User: The target is a HAD family hydrolase from Bacteria, and the binder is a nanobody.

Target sequence: MKKLLIALDYDGTYTEDTKLWDAFIALATRAGHRVICCMMRYEDTEGDEVKDLLRGKVERIFFAGRKNKIEALGTHEIFPDIWIDDAPHWIFDDAI

Starting nanobody: QVQLVESGGGLVQAGGSLRLSCAASGFTGEILIVYWYRQAPGKEREWVAAIFLLTDGTRYADSVKGRFTISRDNAKNTVYLQMNSLKPEDTAVYYCNVQAVDDDDILYDYWGQGTQVTVSA

Backbone model:
């Protein structure tokens, strides 16, 4: 069975039903998949809440800032198989 | 039958400590996440703490961080909430909430009956 790398969005996705997404993360991890969180937030001014909430739940937390998520993750040589995101245009487009 | 039994509640003076237990039995599959919630009279139920059993990752609400510790005992299939430096504001019914899968990997959400914690000034 293929092991998937899953990129989960925070704002507008995880934040809308944390119990649902906690269960998803646990099930995916139990099945041998990897779950990371990737969001448009800046780490230094907006990251503390996310780190406190997601520590120990996901493999890694990435803050893309205004850079599109594919490029932001690509600089770390990370290429998700699956994206879960309420605003998918930020996967491909920079925010101003 | 799946059963969740909370225990360890009671009356305690401010500054005191209590340890709550959530004992789980009758599960055919695997427990994935255990939460503690609390509900004070006239207030909405609020999240207190969580433990991810695959990673032992723990998380706490800001109001209890540094005072409460969630832990588990795999041998007894029990999760604990150690509550130190208790305040009158911690007075509530405390509930454990378990997310678990069965043999067919169907996710279920189970709630305990709750245990009363009362912290006197």
């Amino acid at each position: 069975m293929k092991k998937l790398l899953i990129a989960l969005d925070y704002d507008g996705t995880y934040t809308e039903d944390t119990k649902l997404w906690d269960a998803f993360i646990a099930l995916a991890t139990r099945a041998g998949h990897r779950v990371i969180c990737c969001m448009m937030r800046y780490e230094d001014t907006e990251g503390d809440e996310v780190k406190d909430l997601l520590r120990g739940k996901v493999e890694r937390i990435f803050f893309a800032g205004r850079k599109n998520k594919i490029e932001a993750l690509g600089t770390h040589e990370i290429f998700p198989d699956i994206w879960i995101d309420d605003a998918p245009h930020w996967i491909f487009d920079d925010a101003i | 039958q799946v059963q969740l039994v909370e225990s360890g509640g009671g009356l305690v003076q401010a500054g005191g400590s209590l340890r709550l237990s959530c004992a789980a039995s009758g599960f055919t599959g695997e427990i994935l996440i255990v939460y503690w919630y609390r509900q004070a009279p006239g207030k909405e139920r609020e999240w207190v703490a969580a433990i991810f059993l695959l990673t032992d990752g723990t998380r706490y609400a800001d109001s209890v961080k540094g005072r409460f510790t969630i832990s588990r005992d795999n041998a007894k299939n029990t999760v604990y909430l150690q509550m130190n430096s208790l305040k009158p504001e911690d007075t509530a019914v405390y509930y454990c909430n378990v997310q678990a899968v069965d043999d067919d990997d169907i996710l279920y959400d189970y709630w305990g009956q709750g245990t009363q914690v009362t912290v006197s000034a």

Every structure and every verdict on binding here comes from computation; none of it has been measured at the bench.

For the first round, take L54T + T55Y + G57K, all in the binder's CDR2 loop (counting residues straight along the chain). The starting design has no trustworthy docked pose, so I can't say what the old Leu54, Thr55 and Gly57 touch. Would these substitutions hurt how the binder is predicted to stick to the target?

Reply: Yes, they're predicted to hurt, by a plain margin, and the starting design stays the incumbent. The new Thr54, Tyr55 and Lys57 have no reliable pose either, so no contacts explain the result. One possible factor is that Lys57 adds positive charge to a loop that would face a target rich in Lys and Arg, but that is a guess.

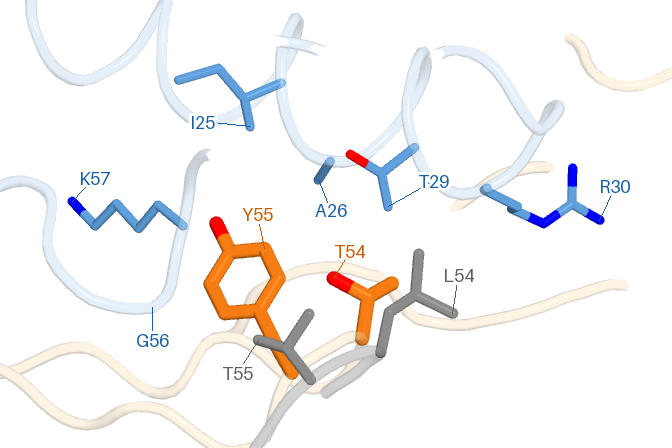
Close-up of L54T and T55Y, with the old side chains gray, the new ones orange and the target's residues blue, including Ile25, Ala26, Arg30 and Lys57. Here and below, any dashes link polar atoms that lie close in one sampled model; only those that persist from model to model count as bonds in the text.

User: Next, Y35F + N97D on that same starting design. Tyr35 is in CDR1 and Asn97 in CDR3, and again neither has a dependable contact to report. I'm curious whether the pair leaves the target bound more firmly than the incumbent does, as far as prediction goes.

Reply: No, less firmly, according to the prediction, and the incumbent stands. Phe35 differs from Tyr35 only in lacking the hydroxyl, while Asp97 swaps a neutral amide for a negative charge. With no settled pose before or after, the model can't show which change matters.

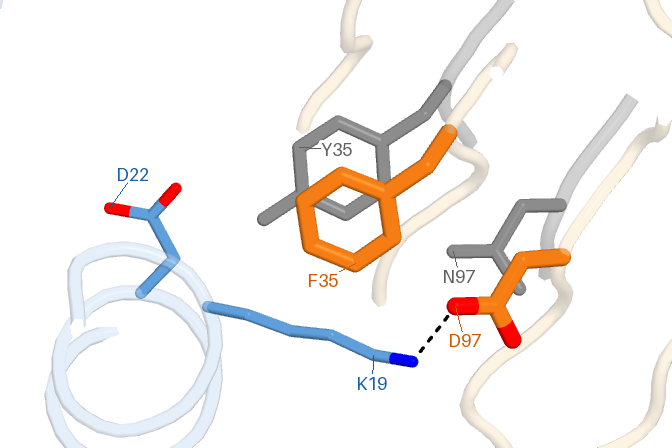
Close-up of Y35F and N97D beside the target's Lys19 and Asp22.

User: A single substitution now: L32T, in CDR1. Leu32 is greasy, Thr32 smaller and partly polar, and the incumbent still gives no firm contacts for this position. True or false: L32T makes this a weaker binder of the target, by prediction.

Reply: True, it's predicted to become weaker, and the incumbent is kept. Only this position changes, so the loss belongs to it. Thr32 has no reliable contacts to inspect, but a plausible reading is that the site favors the larger hydrophobic side chain.

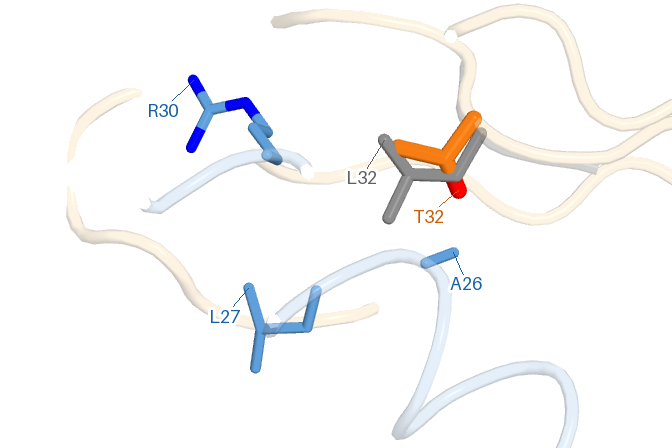
Close-up of L32T near the target's Ala26, Leu27 and Arg30.

User: Then T58A + Q99F. Thr58 is in CDR2 and Gln99 in CDR3, both still without a trusted contact. Would this pair hurt the predicted binding?

Reply: No, it should help, by a plain margin in the prediction, and this design becomes the incumbent. A pose now emerges. Phe99 packs against the target's Lys19 and Ala23, while Ala58 makes no lasting contact. The likely reason is that an aromatic ring offers more nonpolar surface than Gln does, though the two substitutions arrive together and T58A may contribute.

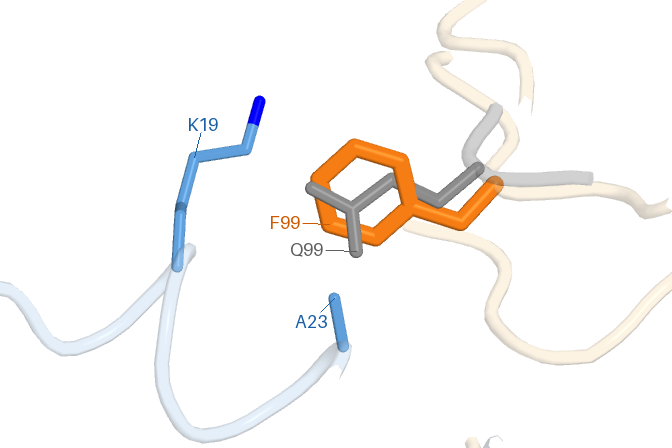
Close-up of Q99F beside the target's Lys19 and Ala23.

User: With a pose to look at, consider Y35F + F99M. In the incumbent, the binder's Tyr35 packs on the target's Lys19 and hydrogen-bonds to its Asp22, and Phe99 lies against Lys19 and Ala23. Does the pair leave the target more firmly bound, in the model's view?

Reply: No, far less firmly, by prediction. The incumbent remains. The model loses its grip on the pose, so neither Phe35 nor Met99 has contacts to list. Phe35 can't make the hydrogen bond to Asp22, and Met99 gives up an aromatic ring. Either could matter, and this round doesn't separate them.

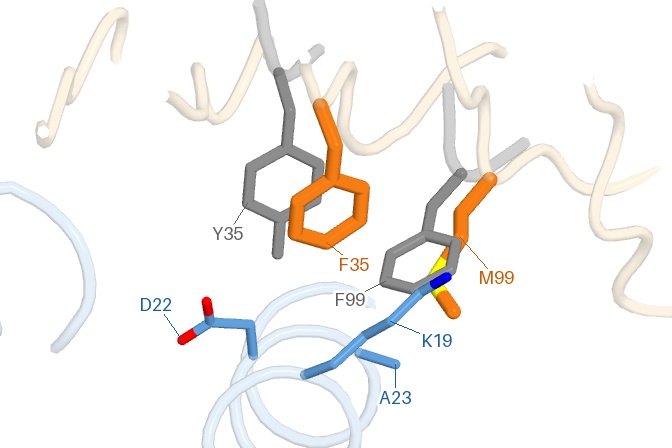
Close-up of Y35F and F99M with the target's Lys19, Asp22 and Ala23.

User: Back to CDR2 for R59Q alone. The binder's Arg59 forms a salt bridge with the target's Asp52 and hydrogen-bonds to that residue's backbone, but it also sits close to the target's Arg55, another positive charge. True or false: R59Q makes a weaker binder, by prediction.

Reply: False; it's predicted to become a much stronger binder, and it takes over as the incumbent. Gln59 packs on the target's Leu53 and Lys57 and hydrogen-bonds to the backbone of Arg55. Elsewhere, the binder's Lys65 now rests against Asp52. The salt bridge is gone, yet the prediction improves, probably because a neutral side chain avoids the repulsion from Arg55. As the only change, R59Q earns the credit.

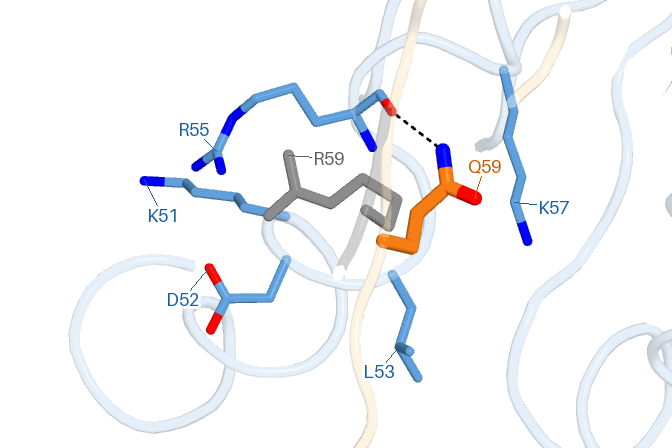
Close-up of R59Q among the target's Asp52, Leu53, Arg55 and Lys57.

User: Now I33E + Q59E. Ile33, in CDR1, packs on the target's Asp22 and Ala26. Gln59 has the contacts you just described. Would putting an acid at both positions hurt the predicted binding?

Reply: Yes, it's predicted to hurt badly, so the incumbent holds its place. No dependable pose survives, and neither Glu has contacts to report. A likely problem is Glu33, which would bring a negative charge toward Asp22 and replace a hydrophobic side chain. Glu59 changes at the same time, so its share is unknown.

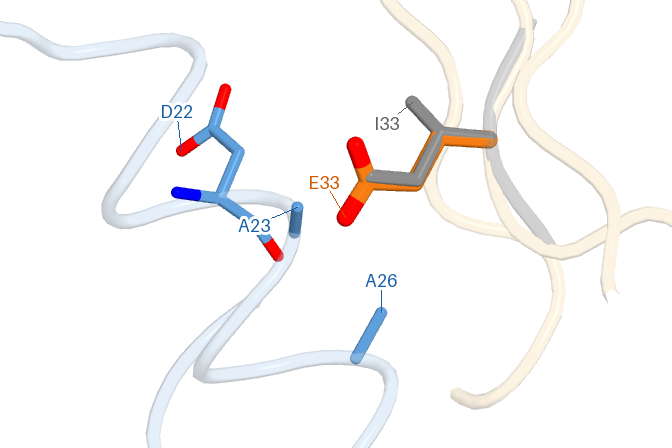
Close-up of I33E, laid onto the earlier design's pose, near the target's Asp22, Ala23 and Ala26.

User: What about Y35L + F99L? These replace both aromatics: Tyr35, with its packing on Lys19 and hydrogen bond to Asp22, and Phe99, on Lys19 and Ala23. I'd like to know whether the target is predicted to be held more firmly than by the incumbent.

Reply: No, much less firmly, the prediction says, and the incumbent stays. Leu35 keeps no steady contact with the target. Leu99 still packs on Lys19 but loses Ala23, and the binder's Leu32 gives up its packing on Arg30. Leu is hydrophobic but has neither a ring nor a hydroxyl, which probably explains the thinner contact, though the two losses can't be weighed separately.

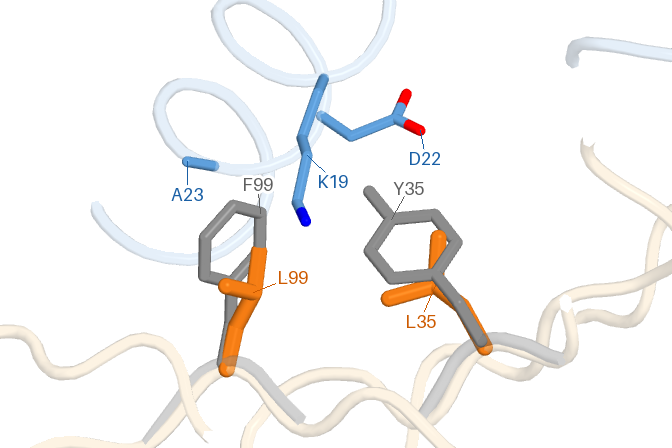
Close-up of Y35L and F99L with the target's Lys19, Asp22 and Ala23.

User: Three together: G57I + A58P + D109N. In CDR2, Gly57 grazes the target's Arg55 and Gly56, and Ala58 grazes Arg55. In CDR3, Asp109 forms a salt bridge with Lys19. True or false: this triple makes a weaker binder, by prediction.

Reply: True, it's predicted to be plainly weaker, and the incumbent is unchanged. Ile57 does gain packing on Arg55 and Gly56, and the binder's Thr55 now packs on Gly56. Pro58 makes only the same slight contact as before. Against that, neutral Asn109 can't form a salt bridge and merely brushes Lys19, while Leu32 loses Leu27 and Lys65 loses Asp52. The lost charge pairing may outweigh the added packing, but three changes at once leave that open.

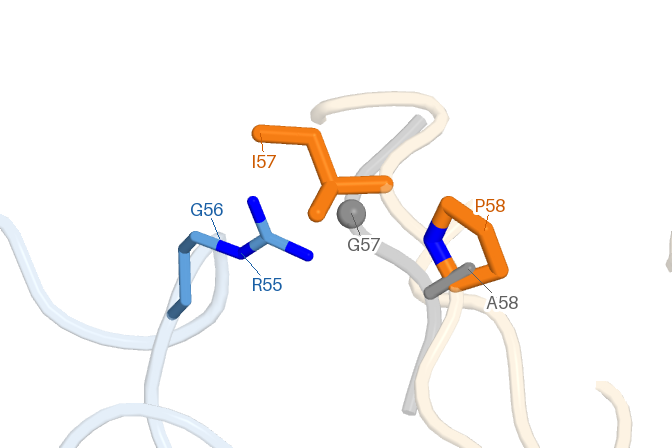
Close-up of G57I and A58P beside the target's Arg55 and Gly56.

User: Next, Q59R + F99L + D105G. Gln59 packs on Leu53 and Lys57 and hydrogen-bonds to the backbone of Arg55; Phe99 packs on Lys19 and Ala23; and Asp105, in CDR3, has a salt bridge with the target's Arg30. Would this set hurt the predicted binding?

Reply: Yes, severely, by prediction, and the incumbent survives. The docked arrangement is no longer reliable, so none of the new residues has contacts to describe. Arg59 restores the positive charge that the R59Q round removes to advantage, and Gly105 has no side chain to pair with Arg30. Both fit the result, as does the loss of the Phe99 ring, but none can be singled out.

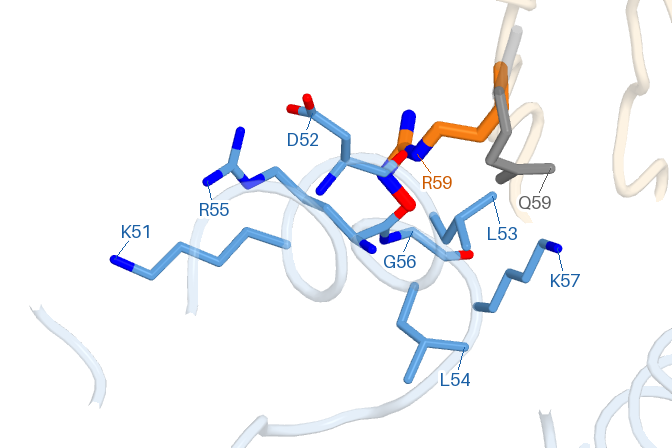
Close-up of Q59R near the target's Asp52, Leu53, Arg55 and Lys57.

User: Consider F52W + L54S + Y108H. In CDR2, Phe52 packs on the target's Asp22 and Lys57, and Leu54 on its Thr29 and Arg30. In CDR3, Tyr108 has no steady contact. Is the target predicted to be bound more firmly this way?

Reply: Yes, more firmly, by a plain margin in the prediction, and this design is the new incumbent. Trp52 keeps Asp22 and Lys57 and adds Ile25 and Ala26. Ser54 and His108 make no lasting contact. There are costs: Leu32 no longer packs on Leu27 or Arg30, nor Lys65 on Asp52. The larger aromatic surface of Trp is the likeliest source of the gain, though the other two substitutions aren't ruled out.

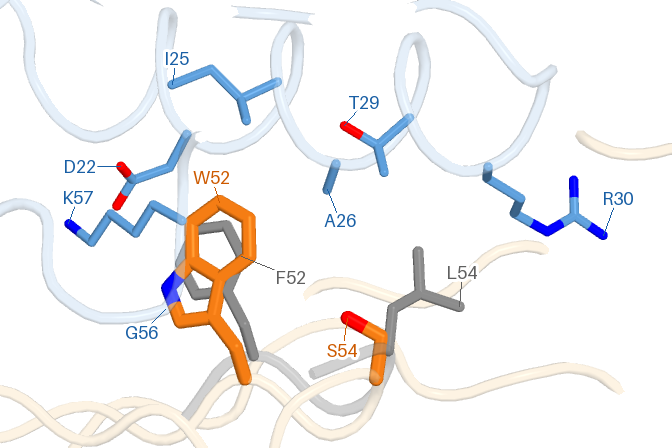
Close-up of F52W and L54S with the target's Asp22, Ile25, Ala26, Thr29, Arg30 and Lys57.

User: Then Y35Q by itself. Tyr35 still packs on Lys19 and hydrogen-bonds to Asp22, and Gln can form hydrogen bonds too. True or false: Y35Q is predicted to make the binder weaker.

Reply: True, it's predicted to be far weaker. The incumbent stays. Gln35 ends up without a believable pose. Since nothing else changes, the loss is down to this position, and it suggests that hydrogen-bonding ability alone can't replace the aromatic ring.

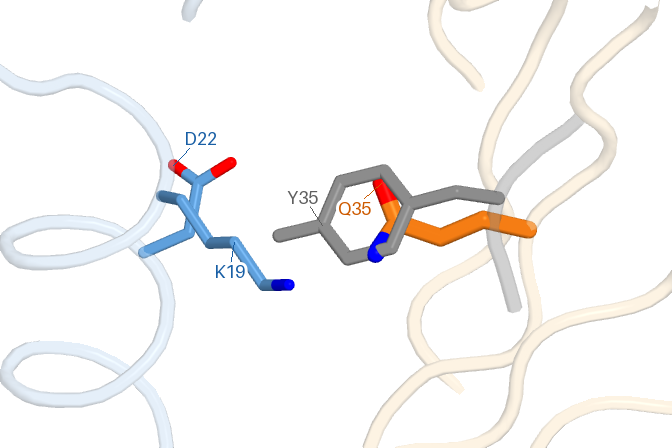
Close-up of Y35Q beside the target's Lys19 and Asp22.

User: How about W52K + L107M? Trp52 packs on Asp22, Ile25, Ala26 and Lys57, while Leu107, in CDR3, packs on the target's Leu27. Would the pair hurt the predicted binding?

Reply: Yes, heavily, by prediction, and the incumbent is retained. The pose becomes untrustworthy, leaving no contacts for Lys52 or Met107. Lys52 loses the broad aromatic surface and brings a positive charge to a place where Trp52 touches the target's Lys57. That is a reasonable suspect, but L107M comes with it.

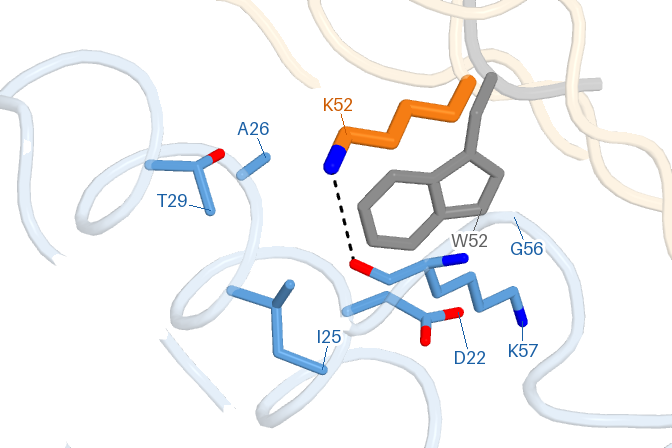
Close-up of W52K near the target's Asp22, Ile25, Ala26 and Lys57.

User: And a hydrophobic replacement there: W52L + D105N. Trp52 has the four contacts I just listed, and Asp105 its salt bridge with Arg30. Does the model expect the target to be held more firmly than by the incumbent?

Reply: No, far less firmly, it predicts, so the incumbent stays put. Leu52 keeps only Lys57, and Asn105 replaces the salt bridge with a hydrogen bond to Arg30. The binder's Leu32 regains Leu27, but Gln59 loses Leu53 and Leu107 loses Leu27. Leu's smaller side chain probably can't cover what Trp does. How much the lost charge at 105 adds is unclear.

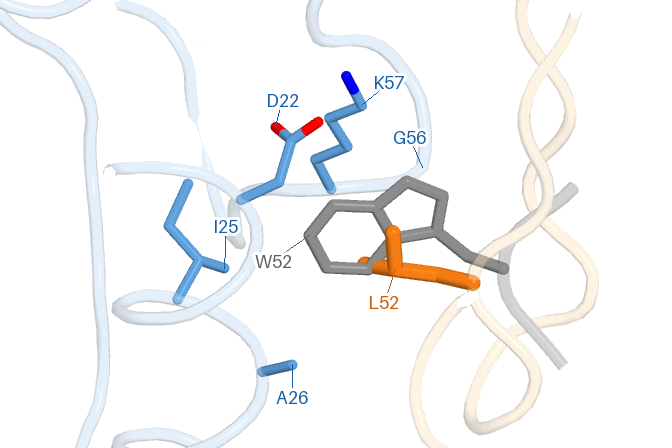
Close-up of W52L with the target's Asp22, Ile25, Ala26 and Lys57.

User: One more thought on CDR1: Y35E alone. Tyr35 packs on Lys19 and hydrogen-bonds to Asp22, and Glu could pair with that Lys. True or false: Y35E makes a weaker binder, by prediction.

Reply: True, it's predicted to be much weaker, and the incumbent is untouched. Glu35 does form the salt bridge with Lys19, but its negative charge also sits close to Asp22. The binder's Tyr37 gains a hydrogen bond to Lys19 and Leu32 packs on Arg30, while Trp47 loses Leu53 and Asp109 loses its salt bridge with Lys19. Repulsion from Asp22, along with the missing ring, likely outweighs the new pairing.

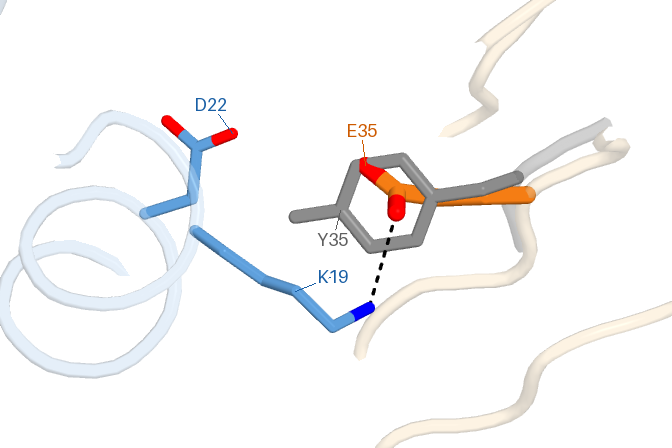
Close-up of Y35E between the target's Lys19 and Asp22.

User: Now a CDR3 set, N97D + V101L + L107N. Asn97 hydrogen-bonds to Lys19, Val101 packs on Arg30, and Leu107 packs on Leu27. Would it hurt the predicted binding?

Reply: Yes, by a large margin in the prediction, and the incumbent is kept. Asp97 forms a salt bridge with Lys19, and Leu101 still packs on Arg30, but Asn107 has no steady contact. Around them, Phe99 trades Lys19 for Leu27, Ile106 picks up the target's Leu20, Leu32 loses Ala26, and Asp105 loses its salt bridge with Arg30. Polar Asn is a poor match for Leu27, which may be part of the trouble, but the three changes can't be untangled.

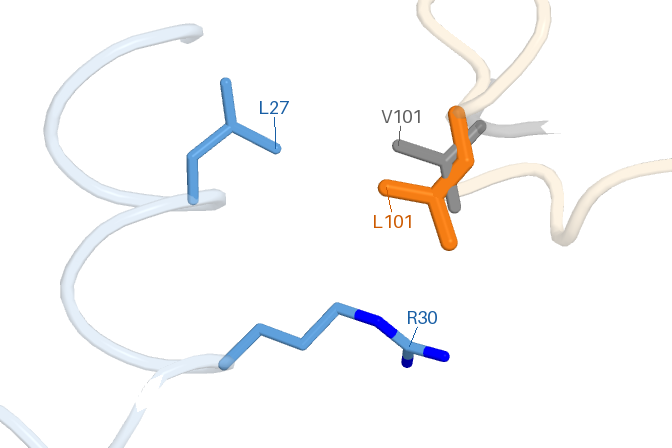
Close-up of V101L near the target's Leu27 and Arg30.

User: So which design comes out on top, and what does this target want from a binder?

Reply: The best is the design from the F52W + L54S + Y108H round, which also carries T58A, Q99F and R59Q. It is predicted to bind far better than the starting nanobody, with a confident pose.

Final design: QVQLVESGGGLVQAGGSLRLSCAASGFTGEILIVYWYRQAPGKEREWVAAIWLSTDGAQYADSVKGRFTISRDNAKNTVYLQMNSLKPEDTAVYYCNVFAVDDDDILHDYWGQGTQVTVSA

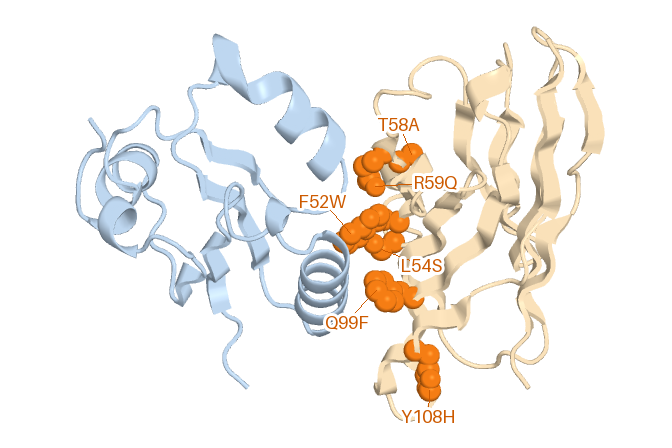
The whole final complex, target pale blue and binder pale orange, with the side chains that differ from the start shown as orange spheres.

The predictions favor aromatic side chains at three binder positions. Tyr35 has the strongest case: Gln or Glu alone costs a great deal, and Phe and Leu fare badly too, though always with partner changes. Its ring packs on Lys19 and it hydrogen-bonds to Asp22. Position 99 favors Phe over Gln, Met or Leu, and position 52 favors Trp over Phe, Lys or Leu, but neither is ever tested alone.

Position 59 wants a neutral, polar Gln; swapping out Arg is a clear gain by itself, and Glu fares badly alongside I33E. Hydrophobic side chains suit positions 32, 33 and 107, which face the stretch around Ala26 and Leu27. Only the Leu32 result stands alone, and it comes from before there is a reliable pose. Acids at 105 and 109 pair with Arg30 and Lys19, and rounds that remove them do worse, again in company.

What to avoid, then, is positive charge near Arg55 and Lys57, negative charge near Asp22, and small or polar replacements for the aromatics. A new salt bridge is no guarantee: Glu35 gains one with Lys19, and the predicted binding still falls sharply.